Student: The target is the transcription regulator PadR N-terminal domain-containing protein from Cytobacillus.

Target sequence: MIRIYILGMLAHSVDYPYNIRKKLMNAQPFIKISEGKFYYDFEALHKKNWIEPVQKLQEGSRPEKTLYRITNEGRGHLVEELYLCFQKYTEVADLYIAIHFLNYINKEEAASILKQTIQKEKEKWDTLKTKKEEKEKYNTVSDSSQLIASHAFDKAEFNIKWLERVLEFIK

Starting minibinder: MTAREKYEAELRRLKAIYEAELERLANDPNGDDDHREQALRIYQRDLEDAYVYAILDPDFEKQ

Structure prediction before any mutation:
């Protein structure tokens, strides 16, 4: 998420837009981000008063540079979005941004939210696992359906295992 | 209800949840494209999981 990354970087230190974009591209080259989208999101944060200019830098004949900092309102929004990452996940990779900026949130609250997410996923797949084991016992489901279901269960088990590893990291 | 009817009812339930989330995001001044994309990915995952549940019912394959 471009906006969360910008807020998190500016929560760490003042910086100007080009440098934040460069750091994002160097740190996460697998994320394909258009230059237009980055600066659109940066300006959207400014329009929301989540970031504000601090000073302008002029170096020789180069265009003026504007340093930004996060506002108190922007810190509040960053914290809300980071907690949402633990609540509304679809895969473990969706948590990378919240793990990266973990220092800006309460670890006990993040762990509590993540525990609830893990429990919800376990309950969902325990129900499906019971149904799958029953059908396999009676051999009443096609080999193709069994293969499809087996892949889905292995994926879910892997994801739950890694959510638990993230929870261990947070504690 | 038949196995097929149960699956179709679950699809309608999931669609209603997704559409309600999109409406909530449309009314959220802080809602953006990333929030809408995540809502879609959650919906797509839930559809896949519903399909897995459905194919484990032997009556589903009869139809």
């Amino acid at each position: 998420m471009i906006r969360i990354y910008i807020l998190g970087m500016l929560a760490h230190s003042v910086d100007y837009p080009y440098n934040i974009r460069k750091k994002l591209m160097n740190a996460q080259p697998f994320i394909k981000i258009s230059e237009g989208k980055f600066y659109y999101d940066f300006e959207a944060l400014h329009k929301k008063n989540w970031i504000e200019p601090v000073q302008k830098l002029q170096e020789g004949s180069r265009p003026e540079k504007t340093l930004y900092r996060i506002t108190n309102e922007g810190r509040g929004h960053l914290v809300e979005e980071l907690y949402l990452c633990f609540q509304k996940y679809t895969e473990v990779a969706d948590l990378y941004i919240a793990i990266h900026f973990l220092n800006y949130i309460n670890k006990e609250e993040a762990a509590s939210i993540l525990k609830q997410t893990i429990q919800k996923e376990k309950e969902k797949w325990d129900t499906l696992k019971t149904k799958k084991e029953e059908k396999e016992k009676y051999n009443t489901v096609s080999d193709s359906s069994q293969l499809i279901a087996s892949h889905a269960f292995d994926k879910a088990e892997f994801n739950i295992k890694w959510l638990e590893r993230v929870l261990e990291f947070i504690k | 209800m038949t196995a097929r009817e149960k699956y179709e009812a679950e699809l309608r339930r999931l669609k209603a949840i997704y559409e309600a989330e999109l409406e909530r995001l449309a009314n959220d001044p802080n809602g953006d494209d990333d929030h809408r994309e995540q809502a879609l990915r959650i919906y797509q995952r839930d559809l896949e999981d519903a399909y897995v549940y459905a194919i484990l019912d032997p009556d589903f394959e009869k139809q």

Tutor: All the structures and binding changes here are computed predictions, not measurements.

Student: What happens with Q38F and R45K in the binder?

Tutor: Computed binding stays about level, so the starting design stands. Phe38 loses glutamine's hydrogen bond to the backbone of target Lys88 but rests against Lys88 and Thr90. Lys45 gives up a backbone hydrogen bond to target Tyr89 while keeping the salt bridge to Glu121.

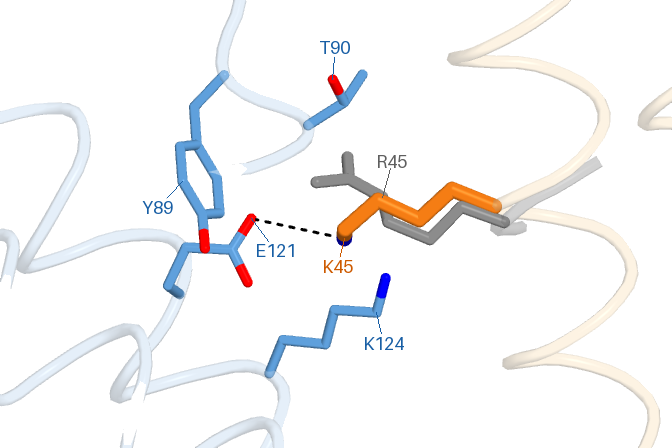
R45K, with the old side chain gray, the new one orange, and target Tyr89, Thr90, Glu121 and Lys124 blue. In every panel, a dashed line is a polar contact in that particular model; the discussion ignores those that don't recur across predictions.

Student: How about N30F with Q38R?

Tutor: This pair is predicted to impair binding. In the binder's loop, Phe30 lies against target Trp50, as asparagine does. Arg38, in the second helix, trades the backbone hydrogen bond to target Lys88 for a salt bridge to Glu81. These contacts don't clearly explain the decline.

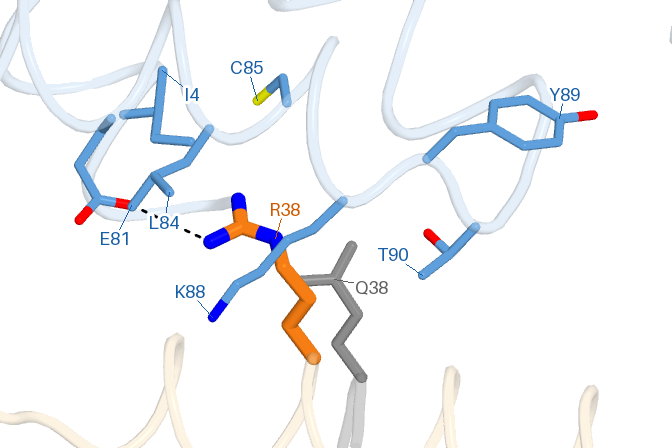
Q38R near target Glu81, Lys88 and Thr90.

Student: And N30D with P58E?

Tutor: Computed binding hardly moves, and neither swap is kept. Asp30 adds a salt bridge to target Lys48, while Glu58 loses proline's contact with target Lys135. The effects may cancel, or both may be small.

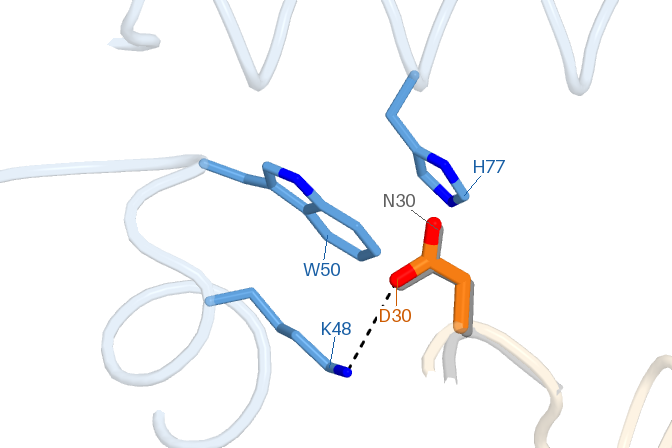
N30D beside target Lys48, Trp50 and His77.

Student: What do R41K and D49E do?

Tutor: Computed binding goes up, making this the best design so far. Arg41 hydrogen-bonds to target Thr90 and pairs with Asp94, whereas Lys41 pairs with both Glu91 and Asp94. Glu49 keeps aspartate's contacts with target Lys124 and Trp125. Engaging two acids plausibly helps, though the swaps share the credit.

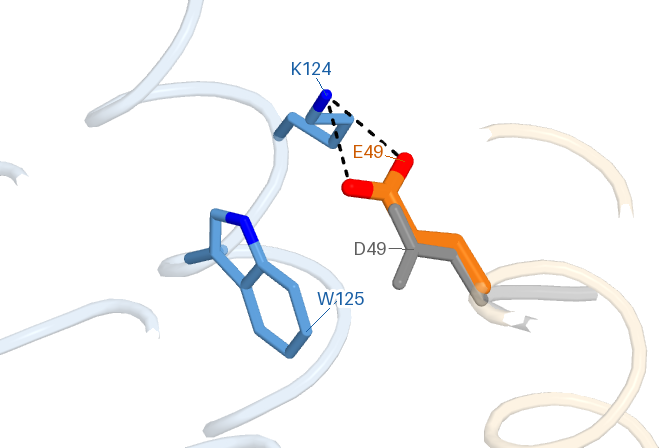
D49E beside target Lys124 and Trp125.

Student: Building on that, what about N30Y and R45S?

Tutor: Computed binding goes down sharply. Tyr30 still meets target Trp50, but Ser45 loses arginine's contacts with target Tyr89, Thr90 and Glu121. Binder Glu49 also loses its salt bridge. Serine is probably too short for this site, and it offers the acid no countercharge.

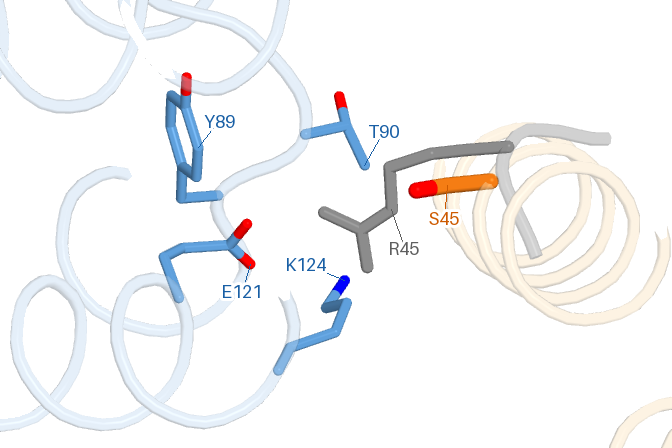
R45S with target Tyr89, Thr90, Glu121 and Lys124.

Student: What comes of P29Q, D34I and K41R?

Tutor: They are predicted to impair binding greatly. Gln29 loses the loop's backbone hydrogen bond to target Lys48, Ile34 exchanges a hydrogen bond to target Met1 for contact with Ile4, and Arg41 pairs with target Asp94 but not Glu91. Several polar links vanish together, so no single swap can be blamed.

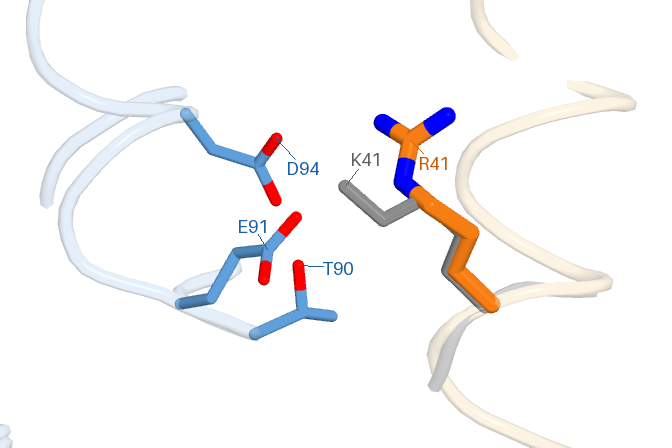
K41R with target Thr90, Glu91 and Asp94.

Student: And D32S with R45K?

Tutor: Computed binding is essentially unchanged, so the best design so far stays. Ser32 still touches target Arg3 without aspartate's salt bridge, and Lys45 preserves the bridge to target Glu121. That suggests the loop's charge pair is dispensable here.

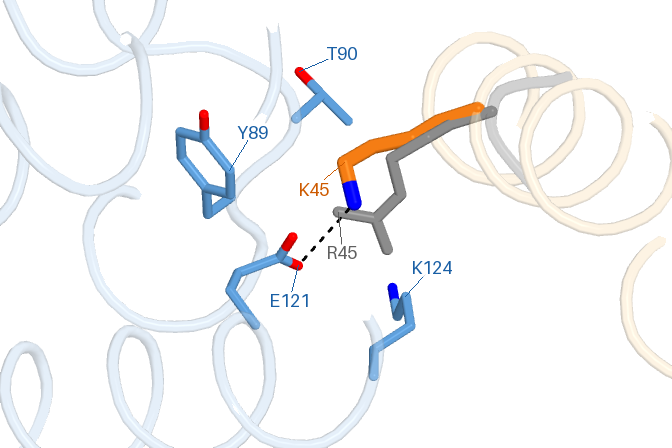
R45K among target Tyr89, Thr90, Glu121 and Lys124.

Student: How does the variant with H35E and K41Y fare?

Tutor: Computed binding goes far down, and the binder cannot be reliably placed on the target, so its new contacts are unknown. His35 normally hydrogen-bonds to target Glu81, which a glutamate might repel. Tyrosine also lacks the charge that pairs Lys41 with two target acids.

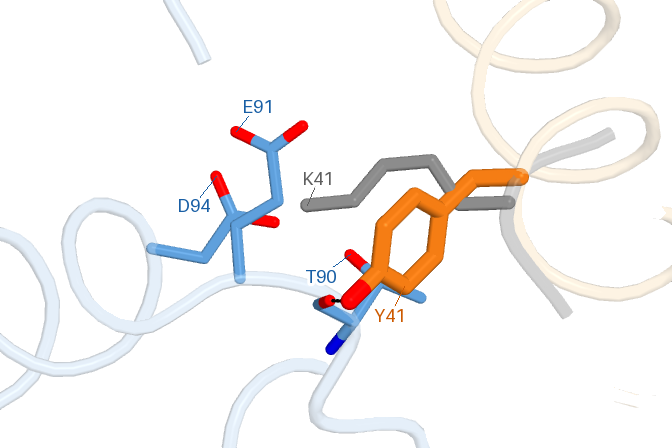
K41Y with target Thr90, Glu91 and Asp94.

Student: What about K41T and E61A?

Tutor: The prediction is impaired binding. Thr41 touches target Thr90 but loses both salt bridges. In the binder's third helix, Ala61 cannot make glutamate's hydrogen bonds to target Ser142 and Ser145. Either loss could matter.

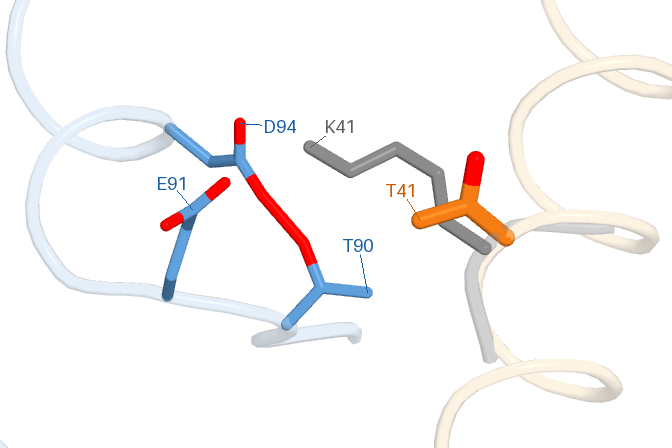
K41T near target Thr90, Glu91 and Asp94.

Student: And I42Y with Y53I?

Tutor: Computed binding goes down. Tyr42 sits against target Thr90 like isoleucine, finding no new partner for its extra bulk. Ile53 keeps contact with target Leu128 but lets go of Lys131, which may be part of the cost.

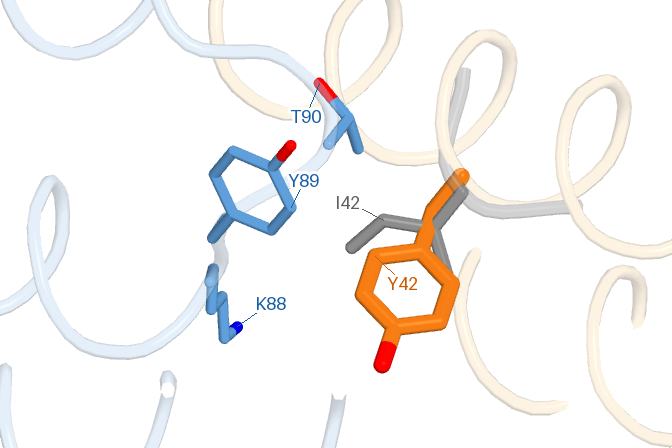
I42Y beside target Lys88, Tyr89 and Thr90.

Student: What happens with E37Y, Q38H and R45K?

Tutor: These are predicted to improve binding, and all three carry forward. Position 37 has no stable target contact before or after. His38 keeps the hydrogen bond to target Lys88's backbone, loses one to Asp94, and settles against Lys88 and Thr90. Lys45 still pairs with target Glu121. Histidine's blend of hydrogen bonding and ring packing may suit this target loop, but its effect isn't isolated.

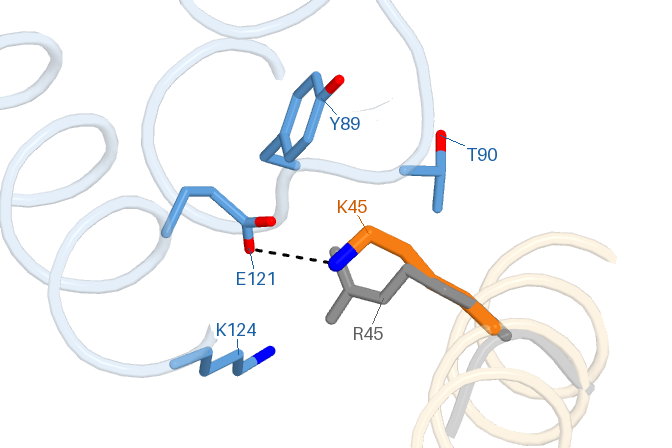
R45K beside target Tyr89, Thr90, Glu121 and Lys124.

Student: How about D32Y, D57Y and E61S?

Tutor: Computed binding drops steeply. Tyr32 loses the salt bridge to target Arg3, and position 57 only grazes the target either way. Ser61 loses the hydrogen bonds to target Ser142 and Ser145. Since the earlier D32S variant tolerates losing that bridge, the shortened residue 61 is a likelier cause, though the bulky tyrosines may contribute.

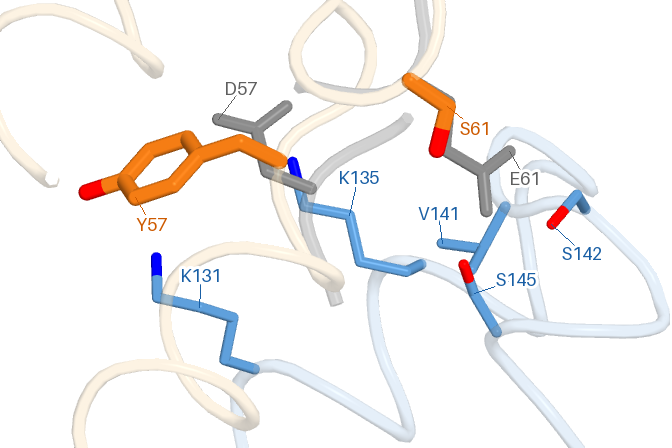
E61S and D57Y with target Lys131, Lys135, Ser142 and Ser145.

Student: And H35M with K45S?

Tutor: They are predicted to impair binding severely, and no dependable bound arrangement emerges. The original side chains engage target Glu81 and Glu121, so removing the partners of both acids is a plausible reason.

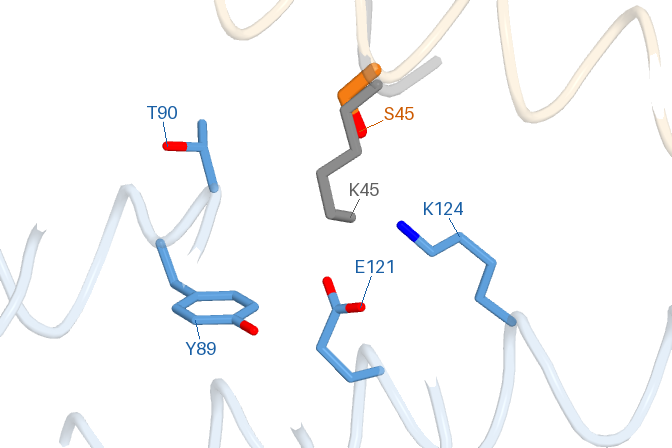
K45S with target Tyr89, Thr90, Glu121 and Lys124.

Student: What do P29Q and I55V give?

Tutor: A large fall in computed binding. This time Gln29 keeps the backbone hydrogen bond to target Lys48. The smaller Val55 loses target Ile148, while binder Val52 and Leu56 both lose target Leu128. Trimming one carbon may loosen this hydrophobic patch, but losing proline's rigidity could also matter, since both P29Q variants fare badly.

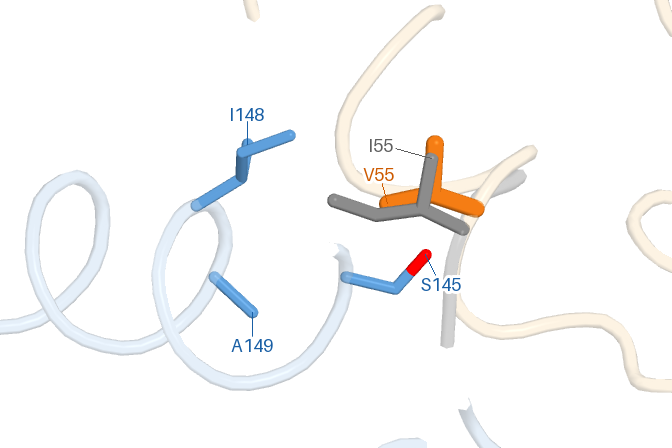
I55V near target Ser145, Ile148 and Ala149.

Student: What about G31A and Y53D?

Tutor: Computed binding goes up, and this becomes the best design so far. Like glycine, Ala31 makes no lasting target contact. Asp53 stays against target Leu128 and turns tyrosine's contact with Lys131 into a salt bridge. That charge pairing may help, and alanine may steady the binder's loop.

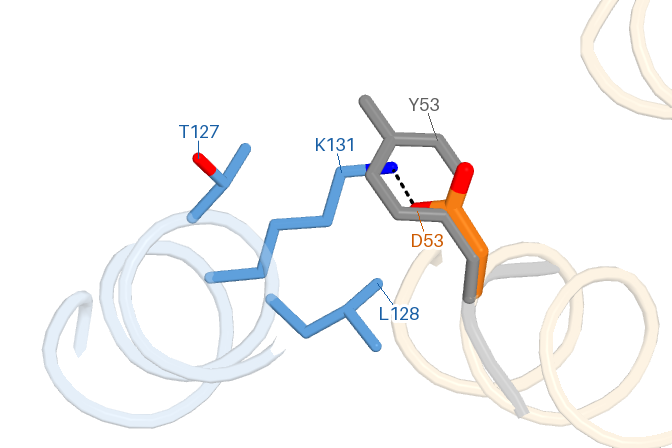
Y53D beside target Thr127, Leu128 and Lys131.

Student: And I42R with L56E?

Tutor: This variant is predicted to impair binding heavily. Arg42 keeps contact with target Thr90 and adds a hydrogen bond to Tyr89's backbone. Glu56, however, leaves target Leu128, Tyr138 and Phe153 and lies among lysines instead. A charged group probably cannot replace leucine against those hydrophobic side chains.

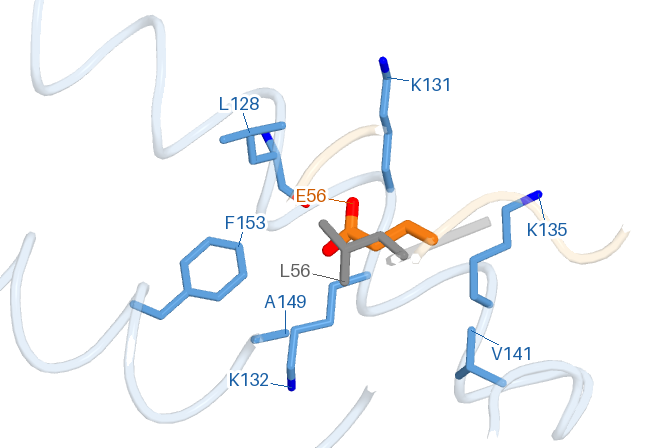
L56E with target Leu128, Lys131, Lys132, Lys135 and Phe153.

Student: How do D32E and K45R fare?

Tutor: Computed binding declines, although both swaps conserve charge. Glu32 has the same partners as aspartate. Arg45 regains the backbone hydrogen bond to target Tyr89 but loses the Glu121 salt bridge. That loss may matter, though arginine makes the bridge in earlier designs, so its fit seems to depend on its surroundings.

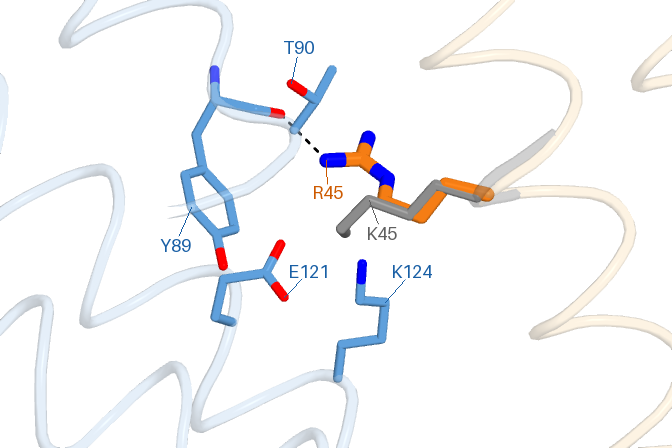
K45R among target Tyr89, Thr90, Glu121 and Lys124.

Student: What about H35N, K45Y and E48Q?

Tutor: Computed binding goes down a long way. Asn35 loses the hydrogen bond to target Glu81, and Gln48 the salt bridge to target Lys155. Tyr45 hydrogen-bonds to target Glu121 and Trp125, but these neutral contacts apparently cannot make up for the combined losses.

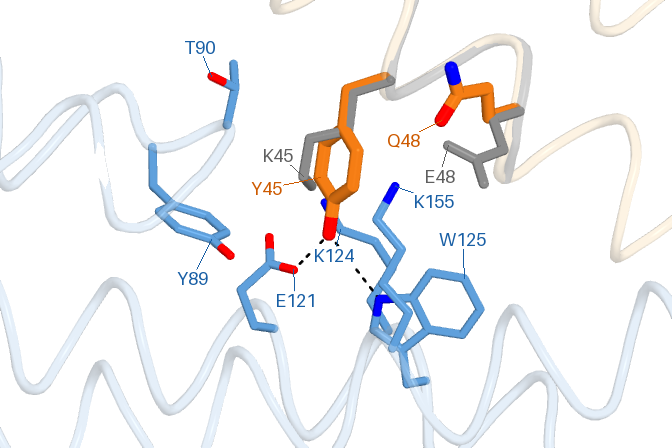
K45Y and E48Q with target Glu121, Trp125 and Lys155.

Student: And H38M with E49D?

Tutor: Predicted binding holds about steady, and neither swap is adopted. Met38 loses the backbone hydrogen bond but still touches target Lys88. Asp49 keeps its contacts with target Lys124 and Trp125, suggesting that either acid serves there.

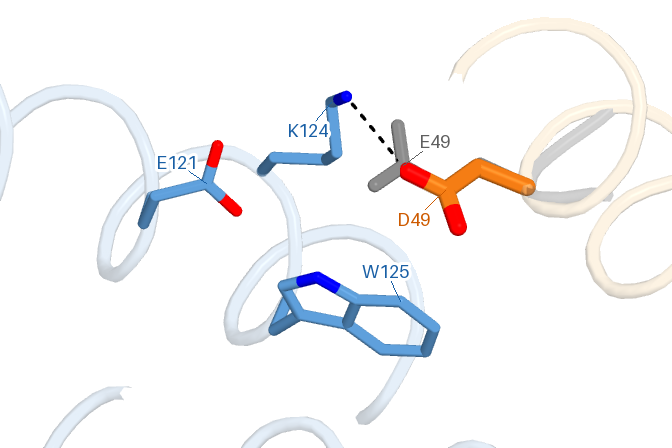
E49D near target Glu121, Lys124 and Trp125.

Student: Which design is best overall?

Tutor: The one carrying G31A, E37Y, Q38H, R41K, R45K, D49E and Y53D. Its computed binding is far above the starting design's, and its interface is confidently predicted.

Its sequence: MTAREKYEAELRRLKAIYEAELERLANDPNADDDHRYHALKIYQKDLEEAYVDAILDPDFEKQ

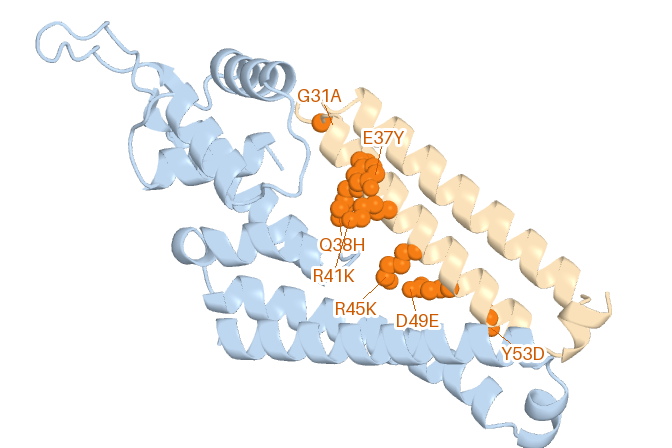
The final complex, with the target pale blue, the binder pale orange, and side chains that differ from the start as orange spheres.

Student: So what does this target want from a binder?

Tutor: The predictions favor a helix whose charges complement the target's, although the swaps come in groups, so each position's role is an inference. Binder Lys41 faces target Glu91 and Asp94, and binder Lys45 faces Glu121. Farther along, acids at binder positions 48, 49 and 53 meet target Lys155, Lys124 and Lys131, respectively.

They also favor sizeable hydrophobic side chains at the helix's end, with binder Ile55 against target Ile148 and binder Leu56 against Leu128, Tyr138 and Phe153. Hydrogen bonds flank this stretch, from binder His35 to target Glu81 and from binder Glu61 to target Ser142 and Ser145. Binder position 38 is more forgiving, with histidine in the best design.

In the binder, the predictions argue against removing the positive charge at 41 or 45, replacing Pro29 or His35, shortening 55 or 61, or putting a charge at 56.